# Fitting an antibody to a Flavobacteriaceae BRCT domain

A lysine sits between a glutamate and a tyrosine in a loop of the target, a BRCT domain-containing protein from a Flavobacteriaceae bacterium. This loop and the neighbouring helices form the site for an antibody Fv. Every structure and binding verdict here comes from computation, with nothing measured.

Target: MNTKESLQGKAIVISGVFEKYSRKELKAIIGEGGGKASSSISKNTSFILAGDKMGPNKKLKAEELNIEMIGEEEFIKKYI

Starting Fv: VH: QVQLQESGPGLVAPSQSLSITCTVSGFTRRFYDDNWVRQPPGKGLEWLGMIILVGFIRYNSALKSRLSISKDNSKSQVFLKMNSLHTDDTARYYCARWYYYDKDYWGQGTTLTVSS VL: DIVLTQSPASLSASVGETVTITCRASGNIGRRLAWYQQKQGKSPQLLVYYTSKLADGVPSRFSGSGSGTQYSLKINSLQPDDFGSYYCQHSNYSPITFGGGTKLEIK

Predicted starting complex, target first:
Amino acid sequence: MNTKESLQGKAIVISGVFEKYSRKELKAIIGEGGGKASSSISKNTSFILAGDKMGPNKKLKAEELNIEMIGEEEFIKKYI
Amino acid sequence: QVQLQESGPGLVAPSQSLSITCTVSGFTRRFYDDNWVRQPPGKGLEWLGMIILVGFIRYNSALKSRLSISKDNSKSQVFLKMNSLHTDDTARYYCARWYYYDKDYWGQGTTLTVSS
Amino acid sequence: DIVLTQSPASLSASVGETVTITCRASGNIGRRLAWYQQKQGKSPQLLVYYTSKLADGVPSRFSGSGSGTQYSLKINSLQPDDFGSYYCQHSNYSPITFGGGTKLEIK
Repeated sequence: MNTKESLQGKAIVISGVFEKYSRKELKAIIGEGGGKASSSISKNTSFILAGDKMGPNKKLKAEELNIEMIGEEEFIKKYI
Repeated sequence: QVQLQESGPGLVAPSQSLSITCTVSGFTRRFYDDNWVRQPPGKGLEWLGMIILVGFIRYNSALKSRLSISKDNSKSQVFLKMNSLHTDDTARYYCARWYYYDKDYWGQGTTLTVSS
Repeated sequence: DIVLTQSPASLSASVGETVTITCRASGNIGRRLAWYQQKQGKSPQLLVYYTSKLADGVPSRFSGSGSGTQYSLKINSLQPDDFGSYYCQHSNYSPITFGGGTKLEIK
């Protein structure tokens, strides 16, 4: 798919262990696209970039706030 | 169509340095990993290193002290430098661009012979 | 660094046979394993990624499986075009490594 959504202005929480990129690398990729990596989930969180072994507290909070969780492959295809 | 082409010196004496340029054309995505892989004659593939974004480079641990990877985005080029060559550095050297988990593009490789 | 051990190192088989090549990782790689095919004198080509997903254009007679540290590539109904070398490779943010390769020869 050639159409990409913009990361500009998006607040993204990175949680878990990923397949291709480290958390530090994903944080830099988000920044390059104009987004911000946040340390905690809030009502302002656009979505969670979720890897394996995501902590149960963050998962519960995401569900309570109805915040979308997407995996590394979907994130890259949609935004990168 | 995506094309990768390696350009290197062919023959180099021991203790000298290798410089190989990979030129990429036809690629339109913003993020990707550029990799260097070598294959000695009759042997298997050995990953040398990769460059992801400016400032993020991973190297083969055994070769790290001799390797340098860089790129020039304005020319769509990726560079491999290897110092202090030995005869067992003789190999075909490939550049490869890995896009997702499911897409890879390889050059046809360039042969380096390290000999007196 | 993760070491990938392939077996067998070489394998002879006839057209129409089914063969299995194995790859053992020195640690859990979370199914982040790919298989590459390399024909004589050619660049490697991706066959399988994430253990079992086929790359575009790869025939369904190729299949990958495994979890943890044990992975396999199965080739059903070997065709003449399948002979060559096969490499497993893990892909994650740590240094990438290839297995030692398996040379598949016509019997």

Numbering is sequential along each chain. Binder residues are labelled VH or VL, and unlabelled residues are the target's. Each variant is compared with the parent sequence, the best design so far, which changes only where stated.

## Variant 1

Q: What does VH Tyr100Gly do in CDR-H3?

A: The modelled interaction gets stronger, and this becomes the parent sequence. The tyrosine's hydrogen bond to Lys4 and packing on Lys77 give way to a bond from the glycine backbone to Lys20, while VH Tyr99 gains contact with Ile80. Removing the ring may let the loop settle closer.

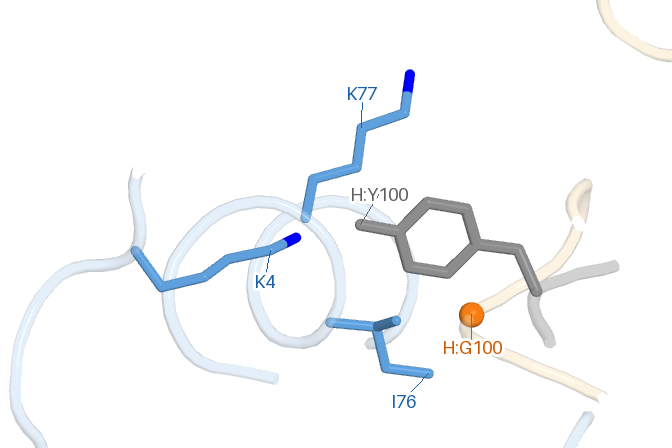
VH Tyr100Gly near Lys4, Ile76 and Lys77, with the old side chain gray, the new orange and target residues blue. In every panel, a dashed line is a polar contact in that particular model; the text goes by what most predictions agree on, which may be fewer bonds.

## Variant 2

Q: How does VL Tyr93Ser fare in CDR-L3?

A: It ranks lower. Tyrosine lies against Tyr21 and Ser22, whereas serine makes no lasting contact, probably because it is too short.

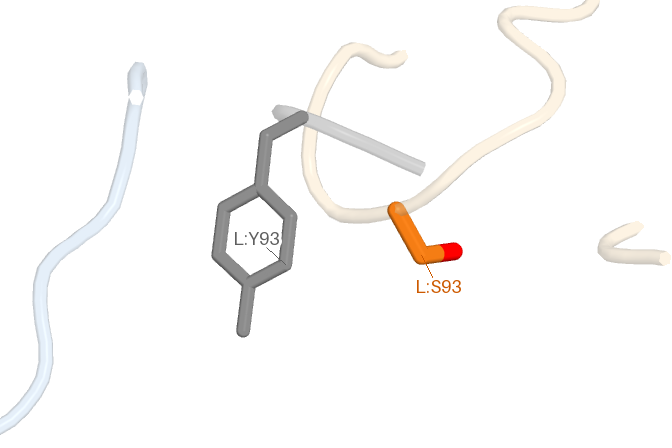
VL Tyr93Ser, with the old binder laid onto the new pose and no target residue close enough to draw.

## Variant 3

Q: What follows from VH Ile52Asp, Phe56Ile and Tyr101Phe with VL Gly30Arg?

A: The variant ranks far lower, without a reliable pose. In the parent sequence, VH Ile52 and Phe56 of CDR-H2 both lie against Glu25, so aspartate at VH 52 might be repelled. No single mutation can be blamed.

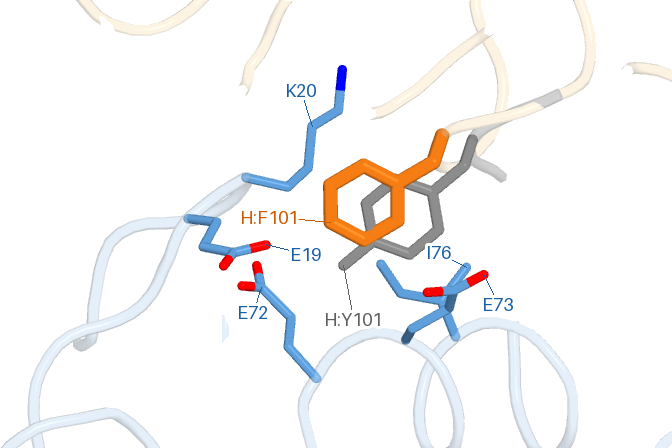
VH Tyr101Phe with Glu19, Lys20, Glu72, Glu73 and Ile76.

## Variant 4

Q: Does VL Ile96Val in CDR-L3 matter?

A: The ranking hardly moves. Neither side chain holds a contact with the target.

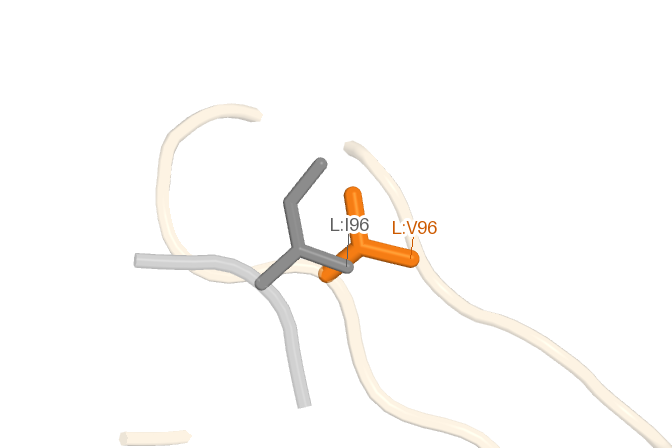
VL Ile96Val, with no target residue close enough to draw.

## Variant 5

Q: What about VH Tyr99Val in CDR-H3?

A: Predicted binding strengthens, giving a new parent sequence. Valine abandons the tyrosine's packing on Ile80 and its hydrogen bond to that backbone, which VH Arg29 now bonds instead. Yet that arginine also nears the like-charged Lys4, and VH Asp33 loses its salt bridge to Lys20, so the contacts leave the gain unexplained.

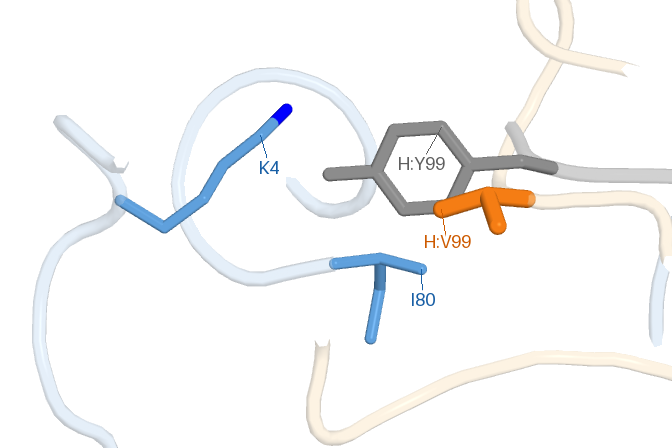
VH Tyr99Val with Lys4 and Ile80.

## Variant 6

Q: What happens with VL Tyr50Phe in CDR-L2 and VL Ser91Glu in CDR-L3?

A: The pair ranks higher and is carried forward. Phenylalanine rests on Glu73, which tyrosine only grazes. Glutamate reaches Lys20, as serine does not, and forms a salt bridge. Pairing that positive charge plausibly helps, though neither mutation is tested alone.

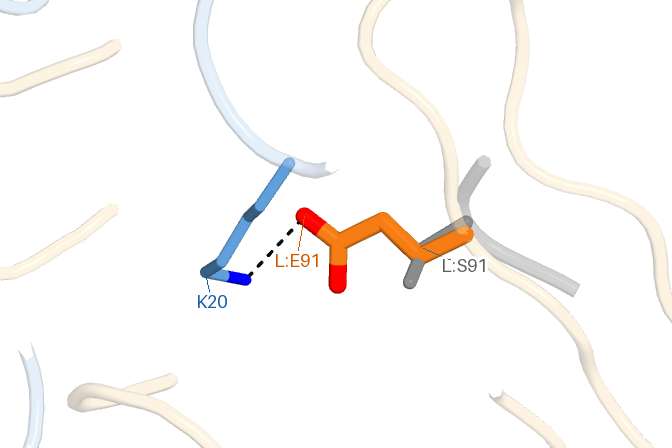
VL Ser91Glu with Lys20.

## Variant 7

Q: How do VH Tyr101Arg in CDR-H3 and VL Arg32Tyr in CDR-L1 fare together?

A: The modelled interaction gets much weaker. VH Tyr101 packs against Lys20, Glu73 and Ile76; arginine pairs with Glu73 but brings positive charge beside Lys20. The salt bridges from VL Arg32 to Glu19 and VL Lys53 to Glu73 disappear. Together these changes may outweigh the restored bridge from VH Asp33 to Lys20.

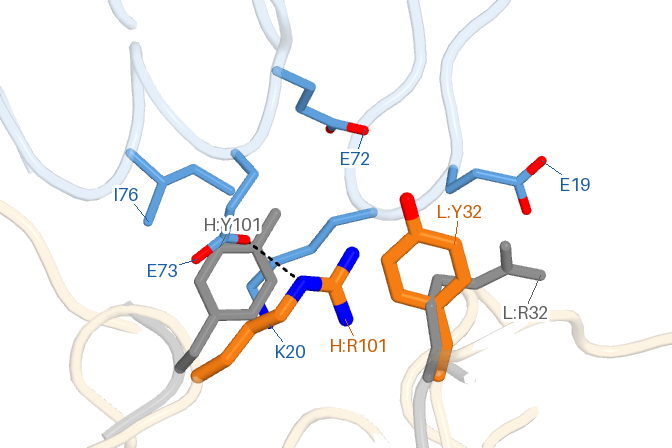
VH Tyr101Arg and VL Arg32Tyr with Glu19, Lys20, Glu73 and Ile76.

## Variant 8

Q: What is the effect of VH Arg58Met in CDR-H2?

A: It ranks far lower, and its placement becomes uncertain. Arginine hydrogen-bonds to the Lys20 backbone and forms a salt bridge with Glu25, tying loop to helix. Methionine is long but has neither the charge nor the hydrogen-bond donors, which likely explains the drop.

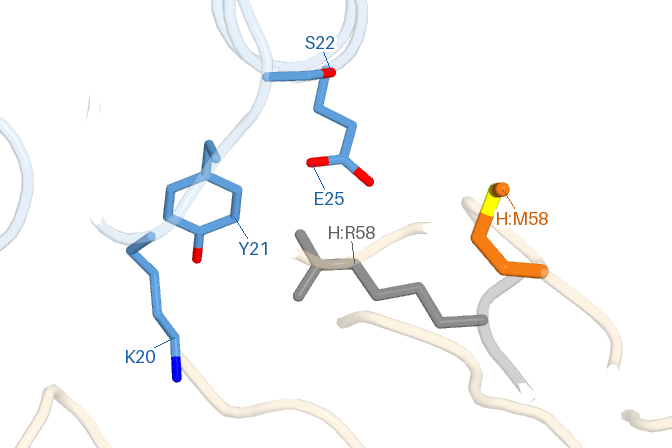
VH Arg58Met with Lys20, Tyr21, Ser22 and Glu25.

## Variant 9

Q: How does VL Tyr93Asn compare?

A: It ranks about level. The tyrosine now lies along Phe18 to Ser22. Asparagine covers less, but keeps the Tyr21 contact and the backbone-to-backbone bond with Glu19, and adds a hydrogen bond to the Phe18 backbone. That may compensate in a way serine does not.

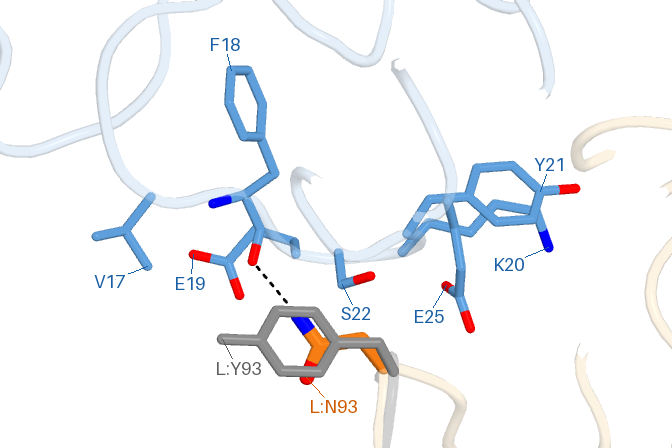
VL Tyr93Asn with the loop from Phe18 to Ser22.

## Variant 10

Q: What comes of VH Val99Tyr and Gly100Tyr with VL Phe50Tyr and Tyr93His?

A: Predicted binding weakens sharply. VH Tyr100 meets Lys20, but VH Tyr99 finds no stable contact, VL Tyr50 only brushes Glu73, and VH Arg29 releases Ile80. Histidine bonds to the backbones of Phe18 and Glu19. Undoing earlier gains in CDR-H3 is a plausible cause, though not isolated.

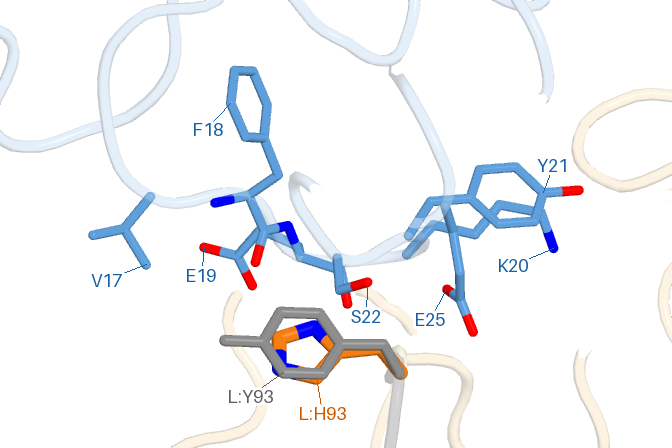
VL Tyr93His with Phe18, Glu19, Tyr21 and Ser22.

## Variant 11

Q: Where does VH Arg58Tyr with VH Gly100Asp rank?

A: Far lower, with no dependable pose. Tyrosine cannot supply arginine's salt bridge to Glu25, and aspartate adds bulk and charge where glycine skims Lys20, Ile76 and Ile80. Either could contribute.

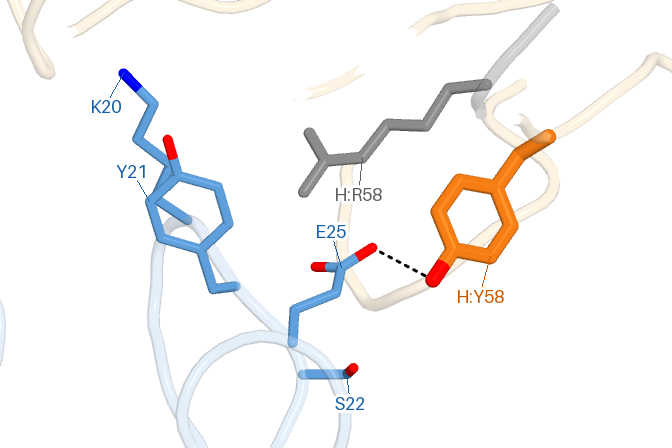
VH Arg58Tyr with Lys20, Tyr21, Ser22 and Glu25.

## Variant 12

Q: What does VH Tyr101Phe do alone?

A: The modelled interaction gets weaker. The ring stays on Glu73 and Ile76 but leaves Lys20, and VH Val54 loses contact with Ile29. The hydroxyl may help seat the ring among these charged residues.

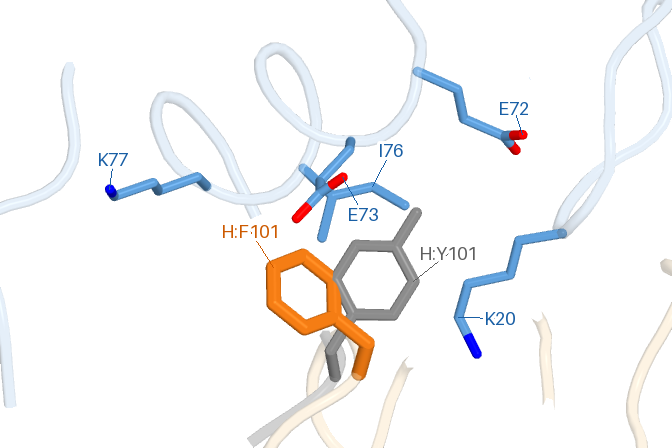
VH Tyr101Phe with Lys20, Glu72, Glu73 and Ile76.

## Variant 13

Q: What results from VH Arg30Lys with VL Gly30Ser, Pro95Ser and Ile96Val?

A: This set ranks higher and becomes the parent sequence. The CDR-H1 lysine keeps arginine's hydrogen bond to the Glu32 backbone and also packs against that residue. The mutated VL positions stay off the target. Elsewhere, VH Asp33 regains its bridge to Lys20 and VH Phe56 meets Ala28, while VL Tyr93 covers less of the loop. The credit cannot be divided.

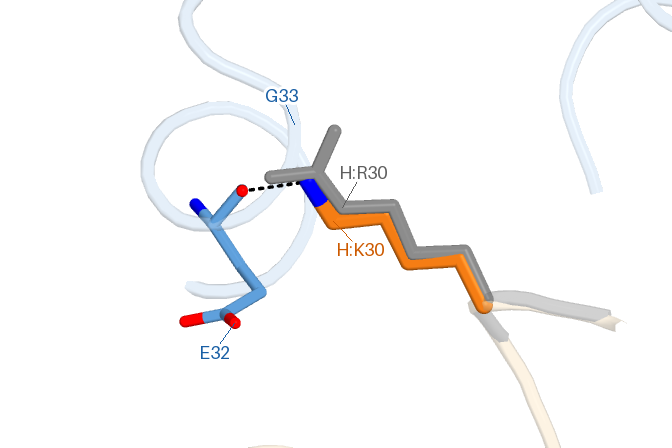
VH Arg30Lys with Glu32 and Gly33.

## Variant 14

Q: How does the combination of VH Phe31Gly, Phe56Glu, Tyr101His and Asp102Glu fare?

A: It ranks much lower and cannot be placed with confidence. Glycine removes the CDR-H1 ring covering Leu7, Ile29, Glu32 and Ile80, while glutamate replaces a ring beside the acidic Glu25. Both are plausible, unseparated causes.

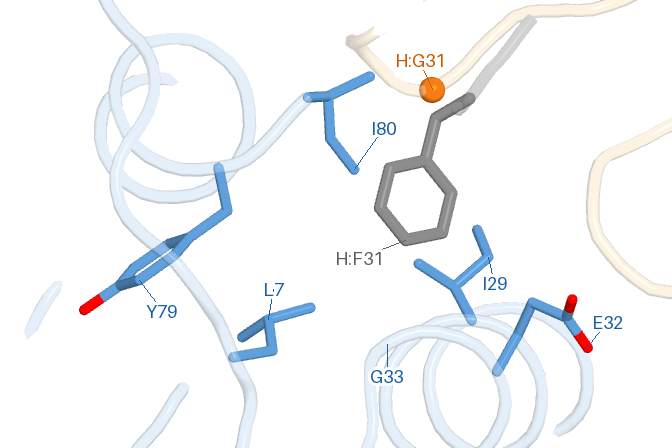
VH Phe31Gly laid onto the earlier design's pose, with Leu7, Ile29, Glu32 and Ile80.

## Variant 15

Q: What about VH Phe31Val, Arg58Leu and Tyr101Glu with VL Tyr93Asn?

A: The modelled interaction is far weaker, and the pose is unresolved. Valine offers less hydrophobic surface, leucine cannot pair with Glu25, and glutamate could repel Glu73. The VL mutation is neutral in an earlier parent sequence, so suspicion falls on the VH changes.

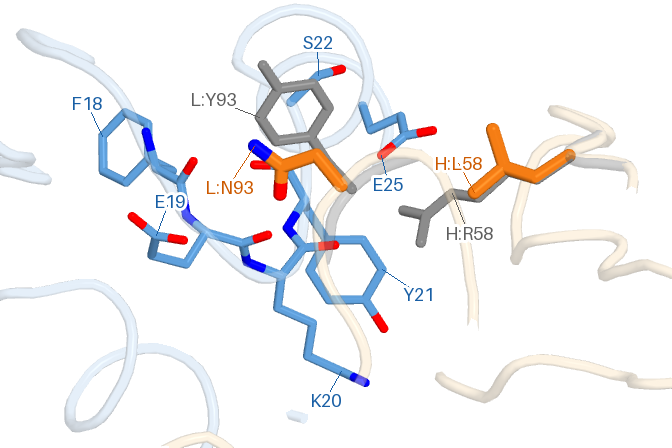
VL Tyr93Asn and VH Arg58Leu laid onto the earlier design's pose, with Glu19, Lys20, Tyr21 and Glu25.

## Variant 16

Q: What does VH Arg29Phe change in CDR-H1?

A: The rank is essentially unchanged. Phenylalanine rests on Asn2 and removes the positive charge near Lys4, but forfeits the bond to the Ile80 backbone, and VH Lys30 lets go of Glu32. These effects may cancel.

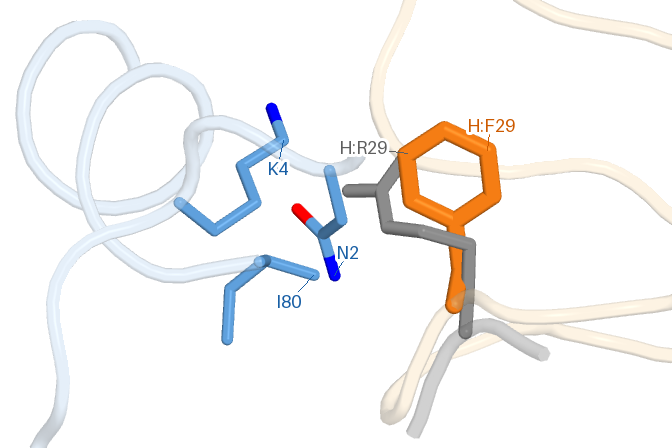
VH Arg29Phe with Asn2, Lys4 and Ile80.

## Variant 17

Q: What happens with VH Phe31Val, Asp33Val and Phe56Lys plus VL Tyr93Trp?

A: The variant ranks far lower, lacking a trustworthy pose. Valine cannot reproduce the salt bridge to Lys20 or the hydrogen bond to Tyr21 made by VH Asp33, and lysine at VH 56 could repel Lys24. With two other contact rings also replaced, the cause stays open.

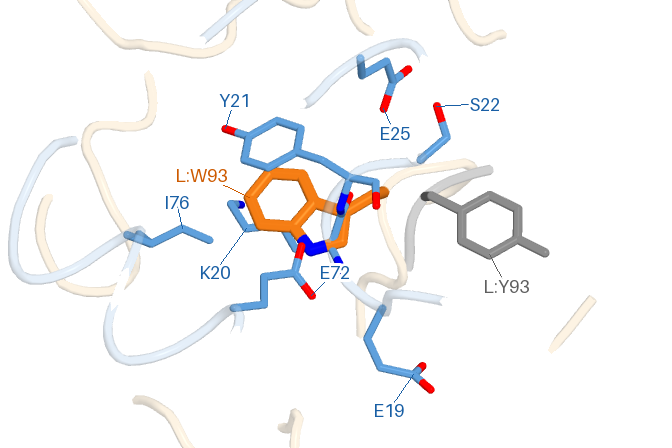
VL Tyr93Trp laid onto the earlier design's pose, with Glu19, Lys20, Tyr21 and Ser22.

## What the target wants

Variant 13 is the best overall, ranking far above the start with a confidently predicted interface. It carries VH Arg30Lys, Tyr99Val and Tyr100Gly, and VL Gly30Ser, Tyr50Phe, Ser91Glu, Pro95Ser and Ile96Val.

Final Fv: VH: QVQLQESGPGLVAPSQSLSITCTVSGFTRKFYDDNWVRQPPGKGLEWLGMIILVGFIRYNSALKSRLSISKDNSKSQVFLKMNSLHTDDTARYYCARWVGYDKDYWGQGTTLTVSS VL: DIVLTQSPASLSASVGETVTITCRASGNISRRLAWYQQKQGKSPQLLVYFTSKLADGVPSRFSGSGSGTQYSLKINSLQPDDFGSYYCQHENYSSVTFGGGTKLEIK

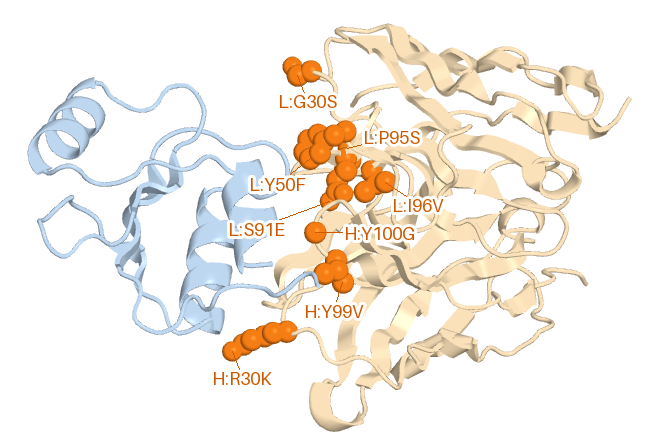
The whole final complex, target pale blue and binder pale orange, with side chains that differ from the start as orange spheres.

The predictions favor acidic partners for Lys20, at VH 33 and VL 91, and arginine at VH 58 to link the Lys20 backbone with Glu25. They favor tyrosine at VH 101 against Lys20, Glu73 and Ile76, and smaller residues at VH 99 and 100. VL 93 needs to engage the loop around Tyr21, which tyrosine or asparagine can do.

Hydrophobic packing completes the modelled interface: VH Phe31 on Leu7, Ile29 and Ile80, VH Ile52, Val54 and Phe56 along the Glu25 helix, and VL Phe50 on Glu73. None of these is tested alone, so their individual value is less certain.

The predictions argue against removing the charge at VH 58, dropping the hydroxyl at VH 101 or shrinking VL 93 to serine. More tentatively, they disfavor stripping the contact rings or placing like charges beside Lys20 and Glu25.